Antibody swaps against a bacterial DUF4325 domain-containing protein

Target sequence: MAVLPMLKINIKKEFREDYLSRAAGEKLRSKILEARQRGERVELDFSGVTIASVSFFDEGIAKLAEQGWTKKKFEESVHLKDLQARDKILLQEICENRGLV

Starting antibody Fv, with its heavy chain (HC) and light chain (LC) each numbered sequentially: VH: EVQLQQFGAELVKPGASVKISCKASGYTFTKHPMDWVKQSHGKSLEWIGDIVPEEGDAVYNQKFKGKATLTVDKSSSTAYMELRSLTSEDTAIYYCARNRVRTLDHWGQGTSVTVSS VL: DIVMTQSPSSLSVSAGEKVTMSCKSSQSLLASDDGNQALAWYQQKPGQPPKLLISGASKRASGVPDRFTGSGSGTDFTLTISSVQAEDLAVYYCQNAVILPLTFGAGTKLELK

Structure prediction before any mutation:
């Protein structure tokens, strides 16, 4: 069985914003779901991201729970690179609130 | 039960610095950011910044960059805020508060800082 | 920064009366299209620190009585106290919880006649 391909997304380049919005989150979630349907894993590169809103993480990641995703499925499918510690904590809390555990 | 312990008063001279503490108990200190909030007499609440205890990483409201420095001591579950170059405009009550999804769900009793002219 | 505007600045009512107060934000506090609102309400009684009342615009914090109701969406939010009691004498603040810096309204002071 071949190793699954990895789609790499640079968040700052992809969204070209100093501030990551709800709309950016919606686009991110679509890309993750599309990659999953193709059998691909996703690396999200947060290098250079200084400010992200609650809505970005909720729309982009935590709402994967509406597709039945668990924390295990998320970790198998998505790698988070260079995410700042405060954003890791925020993301974990938002995911817990939506049941993505 | 979550508790954030602060001492009640500091009297300081203009131009000096003060370092105030916030001792946390009743939860895993490293799992939540700690926020600091200023309340001047008769005024609203102003967010100063937060600190992530696990890494000591702090972010500041632009209004307080250069004024406040946030630190933690993980071994004692204590957060600190140092205010430097004090003026009468720094006279206020300063709260620490536990952050959960950018909501401040538990607050210390506050430390009153008075800068004598 | 998101500006939080509260009105009125003060209210004077009799015990048992219904009270409403307004909080408006300069930007939407909608966290997702399914209705999550990143808006918090705090109560500050005289001589005490603020206490969380409401998160997510409408979710009561633990131990908060049923008479406190938060509602609203987007940029317009309301805190309602259905039957004011003596212990409700306080200043009430709303807070943007969607993005940094965290910002607060100027407060609504509730006084009892």
């Amino acid at each position: 069985m071949a190793v699954l391909p990895m789609l790499k997304i640079n968040i700052k380049k992809e969204f070209r914003e100093d501030y990551l919005s709800r709309a950016a989150g919606e686009k991110l979630r679509s890309k993750i779901l599309e990659a999953r349907q193709r059998g691909e894993r996703v690396e999200l590169d947060f290098s250079g991201v200084t400010i992200a809103s609650v809505s970005f993480f909720d729309e982009g990641i935590a709402k994967l729970a509406e597709q039945g995703w668990t924390k295990k499925k998320f970790e198998e499918s998505v790698h988070l690179k260079d995410l700042q510690a405060r954003d890791k904590i925020l993301l974990q809390e938002i995911c817990e609130n939506r049941g993505l555990v | 039960e979550v508790q954030l312990q602060q001492f009640g008063a500091e009297l300081v001279k203009p131009g000096a610095s003060v370092k105030i503490s916030c001792k946390a108990s009743g939860y895993t200190f490293t799992k939540h950011p700690m926020d600091w909030v200023k309340q001047s007499h008769g005024k609203s609440l102003e967010w100063i910044g937060d600190i992530v205890p696990e890494e000591g990483d702090a972010v500041y409201n632009q209004k307080f960059k250069g004024k406040a420095t946030l630190t933690v001591d993980k071994s004692s579950s204590t957060a600190y805020m140092e205010l430097r170059s004090l003026t009468s405009e720094d006279t206020a009550i300063y709260y620490c508060a536990r952050n959960r999804v950018r909501t401040l769900d538990h607050w210390g009793q506050g430390t009153s800082v008075t800068v004598s002219s | 920064d998101i500006v939080m505007t509260q009105s009125p600045s003060s209210l004077s009512v009799s015990a048992g009366e219904k009270v409403t107060m307004s909080c408006k934000s300069s930007q939407s506090l909608l966290a997702s299209d399914d209705g999550n609102q990143a808006l918090a309400w705090y109560q500050q009684k005289p001589g005490q620190p603020p206490k969380l009342l409401i998160s997510g615009a409408s979710k009561r914090a633990s131990g908060v009585p049923d008479r406190f109701t938060g509602s609203g969406s987007g940029t317009d939010f309301t805190l309602t106290i259905s039957s004011v009691q003596a212990e409700d004498l306080a200043v009430y603040y709303c807070q943007n919880a969607v993005i940094l810096p965290l910002t607060f309204g100027a407060g609504t002071k509730l006084e009892l006649k």

All structures and binding effects here are computed rather than measured, so they may be mistaken.

1. Problem: With the starting design as the reference, what happens on making HC R100→E and LC I99→Y? Solution: Predicted affinity is much lower, and the reference stays. HC R100 in CDR-H3 lies at the edge of target E93, E96 and N97, while LC I99 in CDR-L3 rests against target Y19, I51 and S53. The candidate cannot be placed reliably, so its contacts are unknown. Glutamate may be repelled by the acidic patch, or tyrosine may be too large for its site.

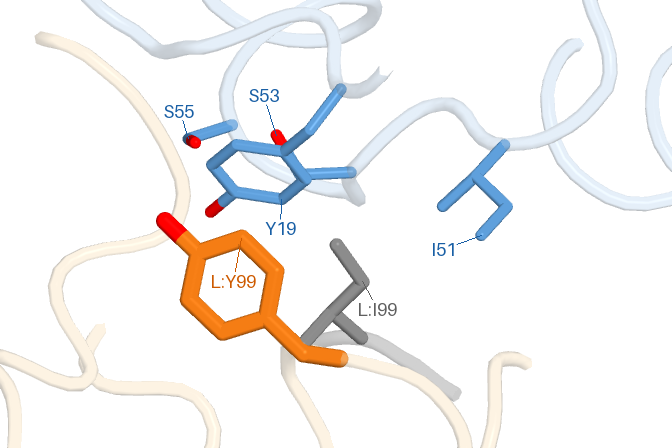
LC I99→Y, laid onto the reference pose, with the old side chain in gray, the new one in orange and target Y19, I51, S53 and S55 in blue. In every panel, a dashed line is a polar contact in that particular model; only those that persist from model to model count as bonds in the text.

2. Problem: What does reversing a charge in CDR-H2 with HC D57→R do? Solution: The swap is predicted to be harmless, though no gain, and is not kept. HC D57 makes a salt bridge and a backbone hydrogen bond with target R86. Arginine retains only the backbone bond, which suggests that this salt bridge is dispensable.

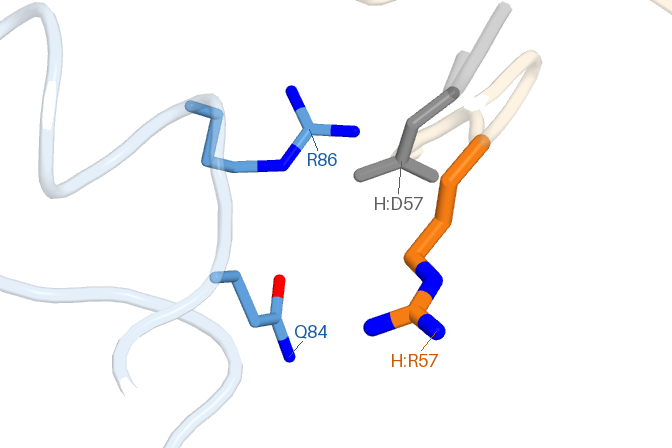
HC D57→R beside target Q84 and R86.

3. Problem: How does a neutral side chain fare there, with HC D57→N? Solution: Predicted affinity is about the same, so the reference stands. Again the salt bridge to target R86 goes and the backbone bond remains. HC D50 also pairs with that arginine, which may explain why the charge at HC 57 matters little.

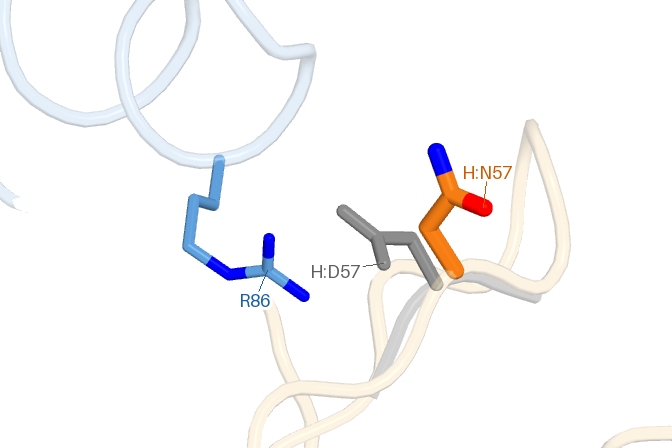
HC D57→N beside target R86.

4. Problem: What follows from LC L30→I and LC N36→K, both in CDR-L1? Solution: The pair leaves predicted affinity essentially unchanged and is set aside. LC 30 trades its packing against target R22 for a backbone hydrogen bond to target S55. LC N36 only grazes target D58 and R98, and the lysine is just as marginal near target N97 and R98. Neither new side chain appears to find a firm partner.

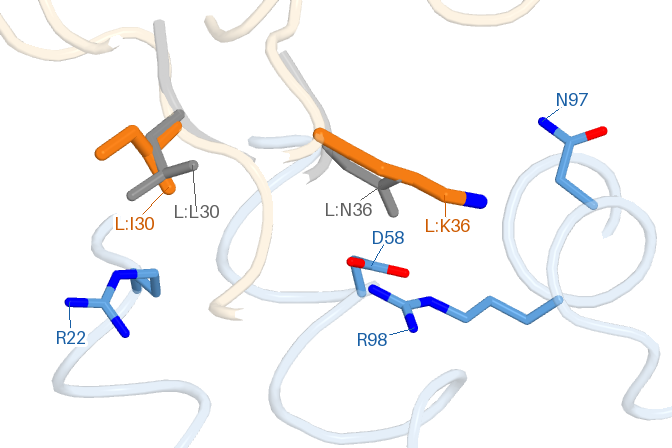
LC L30→I and LC N36→K with target R22, D58, N97 and R98.

5. Problem: What is the effect of HC D57→Y together with LC V98→H? Solution: These swaps are predicted to be harmful and are dropped. In the reference, HC D57 binds target R86, and LC V98 in CDR-L3 makes a backbone-to-backbone hydrogen bond with target V54. No dependable pose emerges for the candidate. Since HC 57 tolerates other residues, a histidine ring crowding the target backbone is a plausible cause, though the tyrosine cannot be excluded.

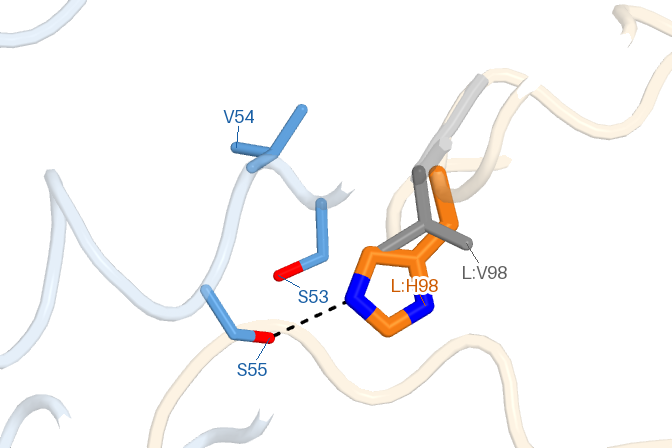
LC V98→H near target S53, V54 and S55.

6. Problem: How do LC L30→F and LC N36→E compare with the reference? Solution: There is no appreciable change in predicted affinity, and neither is kept. LC 30 gives up target R22, and both it and LC A31 form backbone hydrogen bonds to target S55. The glutamate finds no lasting partner, and LC D33 loses its backbone bond to target E59. The loop seems to exchange contacts of similar worth.

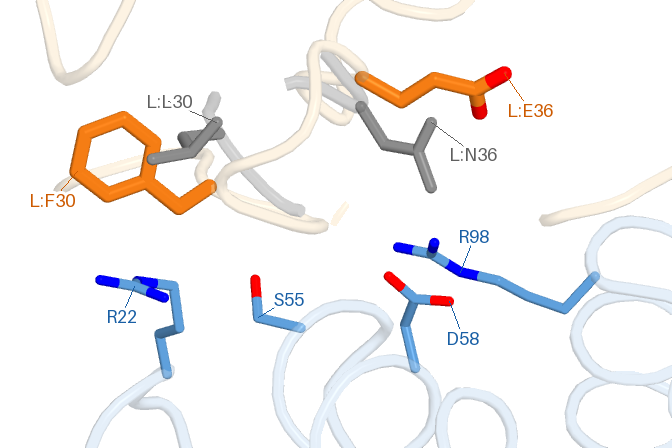
LC L30→F and LC N36→E with target R22, S55, D58 and R98.

7. Problem: What if two side chains shrink, with HC D57→A and LC L30→V? Solution: The combination is predicted to be neutral, and the reference remains. The alanine no longer holds target R86, the valine merely brushes target R22 and S55, and LC D33 loses its backbone bond to target E59. Neither original side chain looks essential.

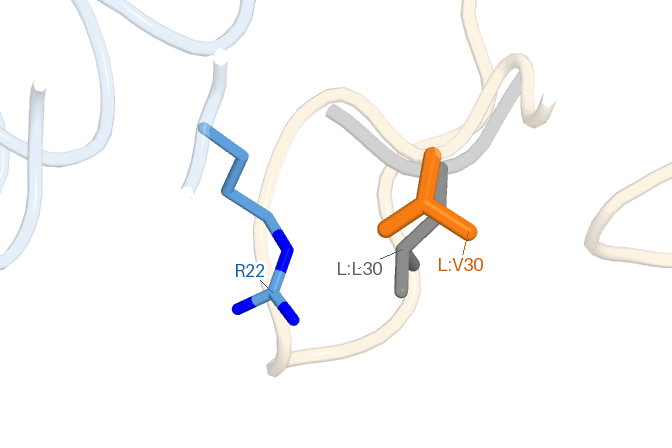
LC L30→V beside target R22.

8. Problem: What comes of HC D50→Q with HC R100→A? Solution: Predicted affinity is far lower, so both are discarded. Glutamine cannot reproduce the salt bridge between HC D50 in CDR-H2 and target R86, and alanine removes the positive charge near target E93 and E96. Either loss could be responsible, and the pose is too uncertain to show new contacts.

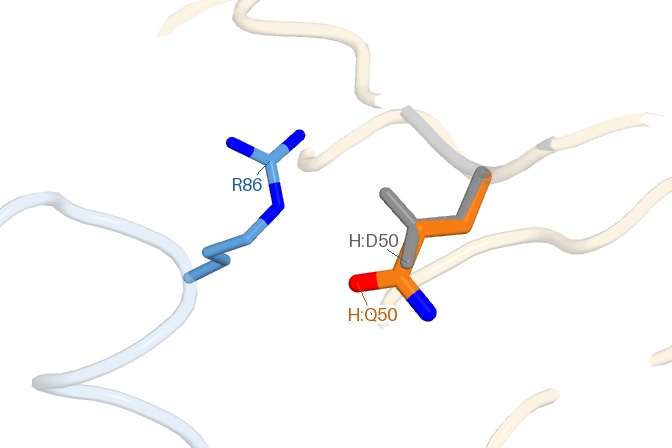
HC D50→Q, laid onto the reference pose, beside target R86.

9. Problem: Where do LC D33→Q and LC V98→N lead? Solution: Predicted affinity is much higher, and this candidate becomes the reference. LC D33 has a salt bridge to target K63 and a backbone bond to target E59, but its charge sits close to the like charges of target E26 and E59. Glutamine sheds both the bonds and the repulsion, just skimming target R22. LC N98 keeps the backbone pairing with target V54 and adds side-chain hydrogen bonds to the backbone of target V54 and S55, which valine cannot make. Less repulsion and new polar bonds may both contribute.

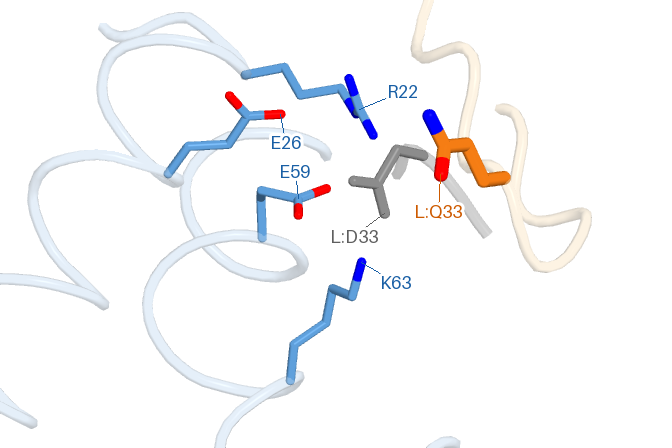
LC D33→Q among target R22, E26, E59 and K63.

10. Problem: What does lengthening an acid in CDR-L1 with LC D34→E do? Solution: It is predicted to be harmless but no better, and the aspartate stays. Both acids form a salt bridge with target R98 and lie near the like charge of target E66. Glutamate avoids target D58, and LC L30 gains a backbone bond to target S55, yet the main charge pairing is the same.

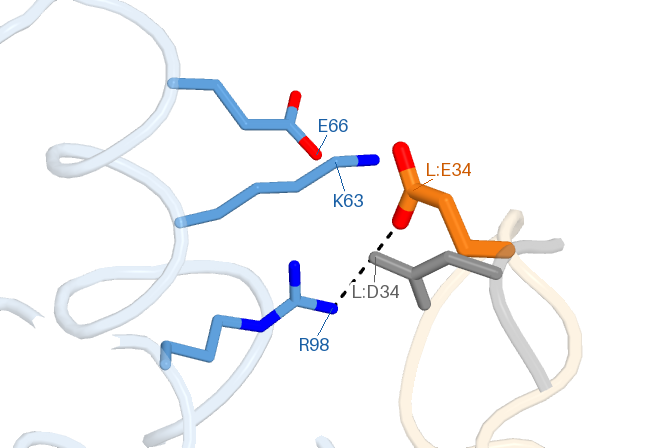
LC D34→E with target K63, E66 and R98.

11. Problem: How does the design respond to HC D50→H and HC V52→A? Solution: The pair is predicted to be very harmful and is not adopted. Histidine hardly reaches target R86, where the aspartate packs and forms a salt bridge. Alanine still meets target A85 and R86 but loses valine's contact with target I89. HC D57 also loses its backbone bond to target R86, and LC I99 leaves target I51. A new backbone bond from LC L30 to target S55 apparently cannot offset the looser hold around the arginine.

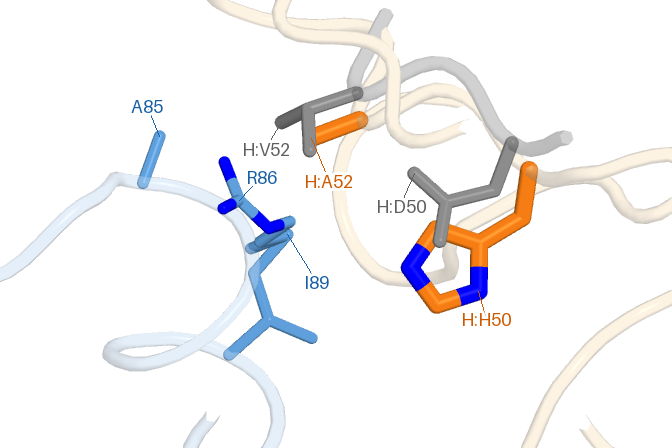
HC V52→A and HC D50→H with target A85, R86 and I89.

12. Problem: What happens when CDR-H3 is trimmed with HC V101→A? Solution: Predicted affinity is higher, making this the new reference. Alanine gives up valine's packing against target L90 and E93 but keeps the backbone bond to target E93, while HC V52 slips off target I89. Neighbouring HC R100 now lies against target E93, forms a salt bridge with target E96 and hydrogen bonds to target N97. The smaller side chain probably lets the loop settle so that the arginine can engage this helix.

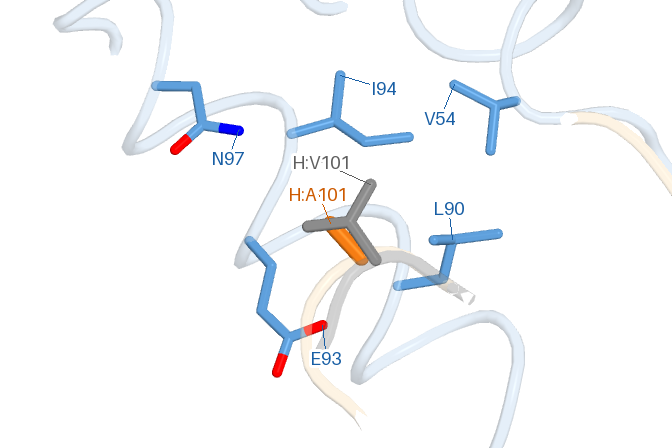
HC V101→A with target V54, L90, E93, I94 and N97.

13. Problem: What is the result of HC P33→L with HC R102→H? Solution: Together they are predicted to be helpful, and both enter the reference. In CDR-H1, leucine keeps proline's contact with target I89 and also reaches target R86. In CDR-H3, histidine loses arginine's salt bridge to target D87 and hydrogen bond to the target A52 backbone, but nestles against target A52, V54 and L90. LC L100 gains contact with target A52, while LC A31 leaves target D58 and LC I99 leaves target I51. A better fit to nonpolar surface may outweigh the lost bonds, though neither swap is tested alone.

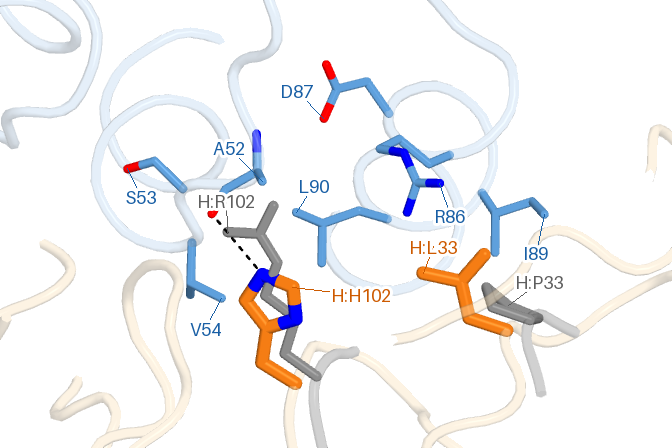
HC R102→H and HC P33→L with target A52, V54, R86, D87, I89 and L90.

14. Problem: What if an acid moves along CDR-H2, through HC D50→L and HC V52→E? Solution: Predicted affinity is lower, and the reference holds. Leucine has only a glancing contact with target R86, so the salt bridge disappears, as does the backbone bond from HC D57. Glutamate spreads across target A85, R86 and I89, more than valine touches, but forms no replacement bridge. The acid seems to need its place at HC 50.

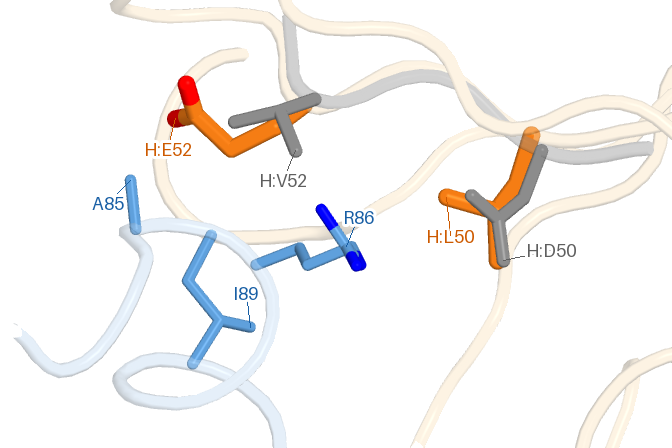
HC V52→E and HC D50→L with target A85, R86 and I89.

15. Problem: How do HC V52→W and LC L30→D fare? Solution: The swaps are predicted to be harmful, and neither carries forward. Tryptophan contacts target A85 and I89 instead of R86, and the aspartate exchanges packing against target R22 for a backbone bond to target S55. HC H32 loses its hydrogen bond to target E93, HC E55 leaves target A85, and LC A31 leaves target S55. The large ring may displace the heavy-chain loops, although the new charge could also play a part.

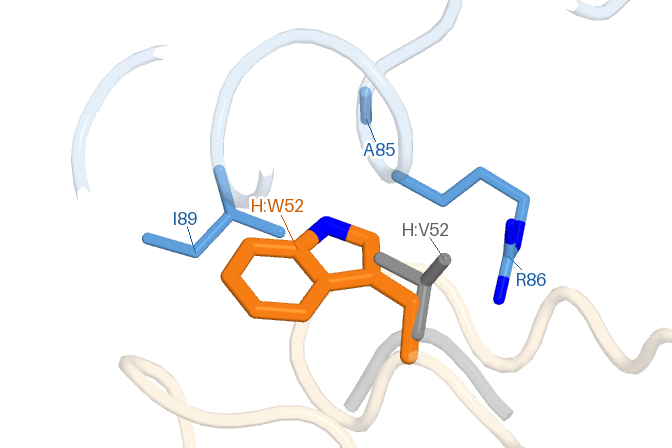
HC V52→W with target A85, R86 and I89.

16. Problem: What do HC L33→F and LC S32→R bring? Solution: The candidate has much lower predicted affinity and is rejected. Phenylalanine touches target R86 and I89 as leucine does. LC S32, however, hydrogen bonds to target D58 and R98 and sits against target E59, whereas arginine makes no stable contact. LC A31, Q33 and N36 also lose the contacts they have in the reference with target S55, E59 and D58, respectively. This points to CDR-L1 being dislodged when its small serine is replaced, without proving the phenylalanine harmless.

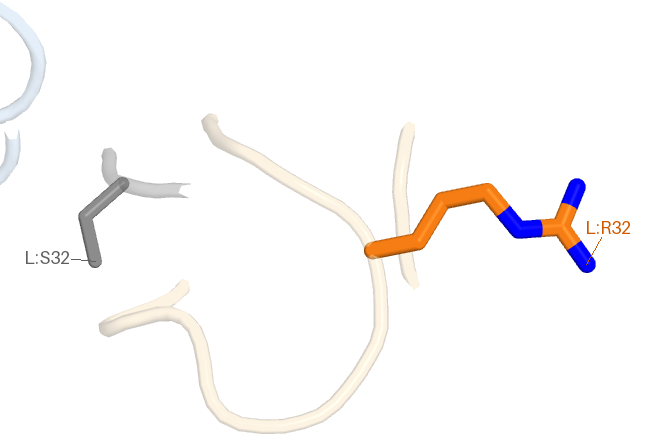
LC S32→R, with the reference binder laid onto the new pose and no target residue near enough to draw.

17. Problem: What is the outcome of HC R100→H with LC S32→D? Solution: Predicted affinity is lower, so the reference is retained. Histidine preserves the contact with target E93 and the hydrogen bond to target N97, but not the salt bridge to target E96. Aspartate loses serine's contacts, while LC A31 leaves target S55 and LC Q33 loses its backbone bond to target E59. With either charge failing to make contact at LC 32, the site appears to suit a small, neutral hydrogen-bonding group, though the lost bridge may share the blame.

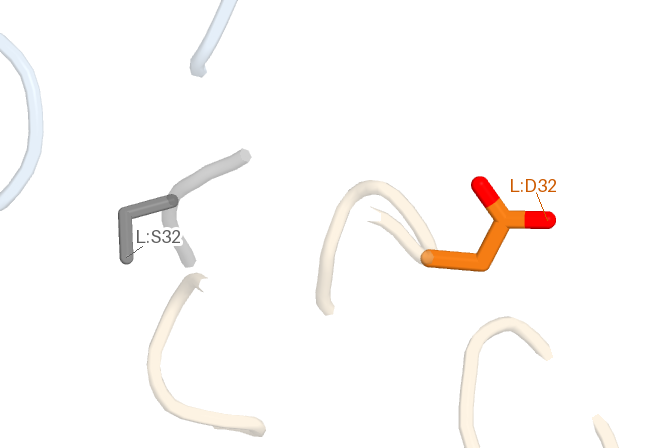
LC S32→D, with the reference binder laid onto the new pose and no target residue close enough to show.

The best design is candidate 13, which carries HC P33→L, HC V101→A, HC R102→H, LC D33→Q and LC V98→N. Its interface is modelled with confidence, and its predicted affinity is much higher than the starting design's.

Final sequence: VH: EVQLQQFGAELVKPGASVKISCKASGYTFTKHLMDWVKQSHGKSLEWIGDIVPEEGDAVYNQKFKGKATLTVDKSSSTAYMELRSLTSEDTAIYYCARNRAHTLDHWGQGTSVTVSS VL: DIVMTQSPSSLSVSAGEKVTMSCKSSQSLLASQDGNQALAWYQQKPGQPPKLLISGASKRASGVPDRFTGSGSGTDFTLTISSVQAEDLAVYYCQNANILPLTFGAGTKLELK

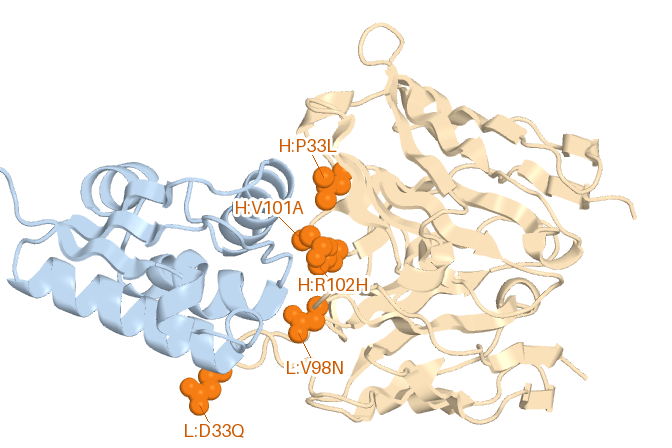
The final complex, with the target in pale blue, the binder in pale orange and the side chains that differ from the start as orange spheres.

The predictions favor a heavy chain that meets the target's helical stretch from A85 to N97 with well-placed charges: aspartate at HC 50 for target R86, and arginine at HC 100 for target E96 and N97, helped by a small alanine at HC 101. Around these, they favor moderately sized side chains, with leucine at HC 33 and valine at HC 52 near target R86 and I89, and histidine at HC 102 against target A52, V54 and L90. HC H32 adds a hydrogen bond to target E93.

On the light chain, they favor neutral polar residues: serine at LC 32 for target D58 and R98, glutamine at LC 33 beside the acidic target E59, and asparagine at LC 98 for the backbone of target V54 and S55. Either acid serves at LC 34 opposite target R98, and HC 57, LC 30 and LC 36 accept several side chains. The changes to avoid, all seen only in paired swaps, are replacing HC D50 or HC R100, putting a charge at LC 32, and placing bulky rings at HC 52, LC 98 or LC 99.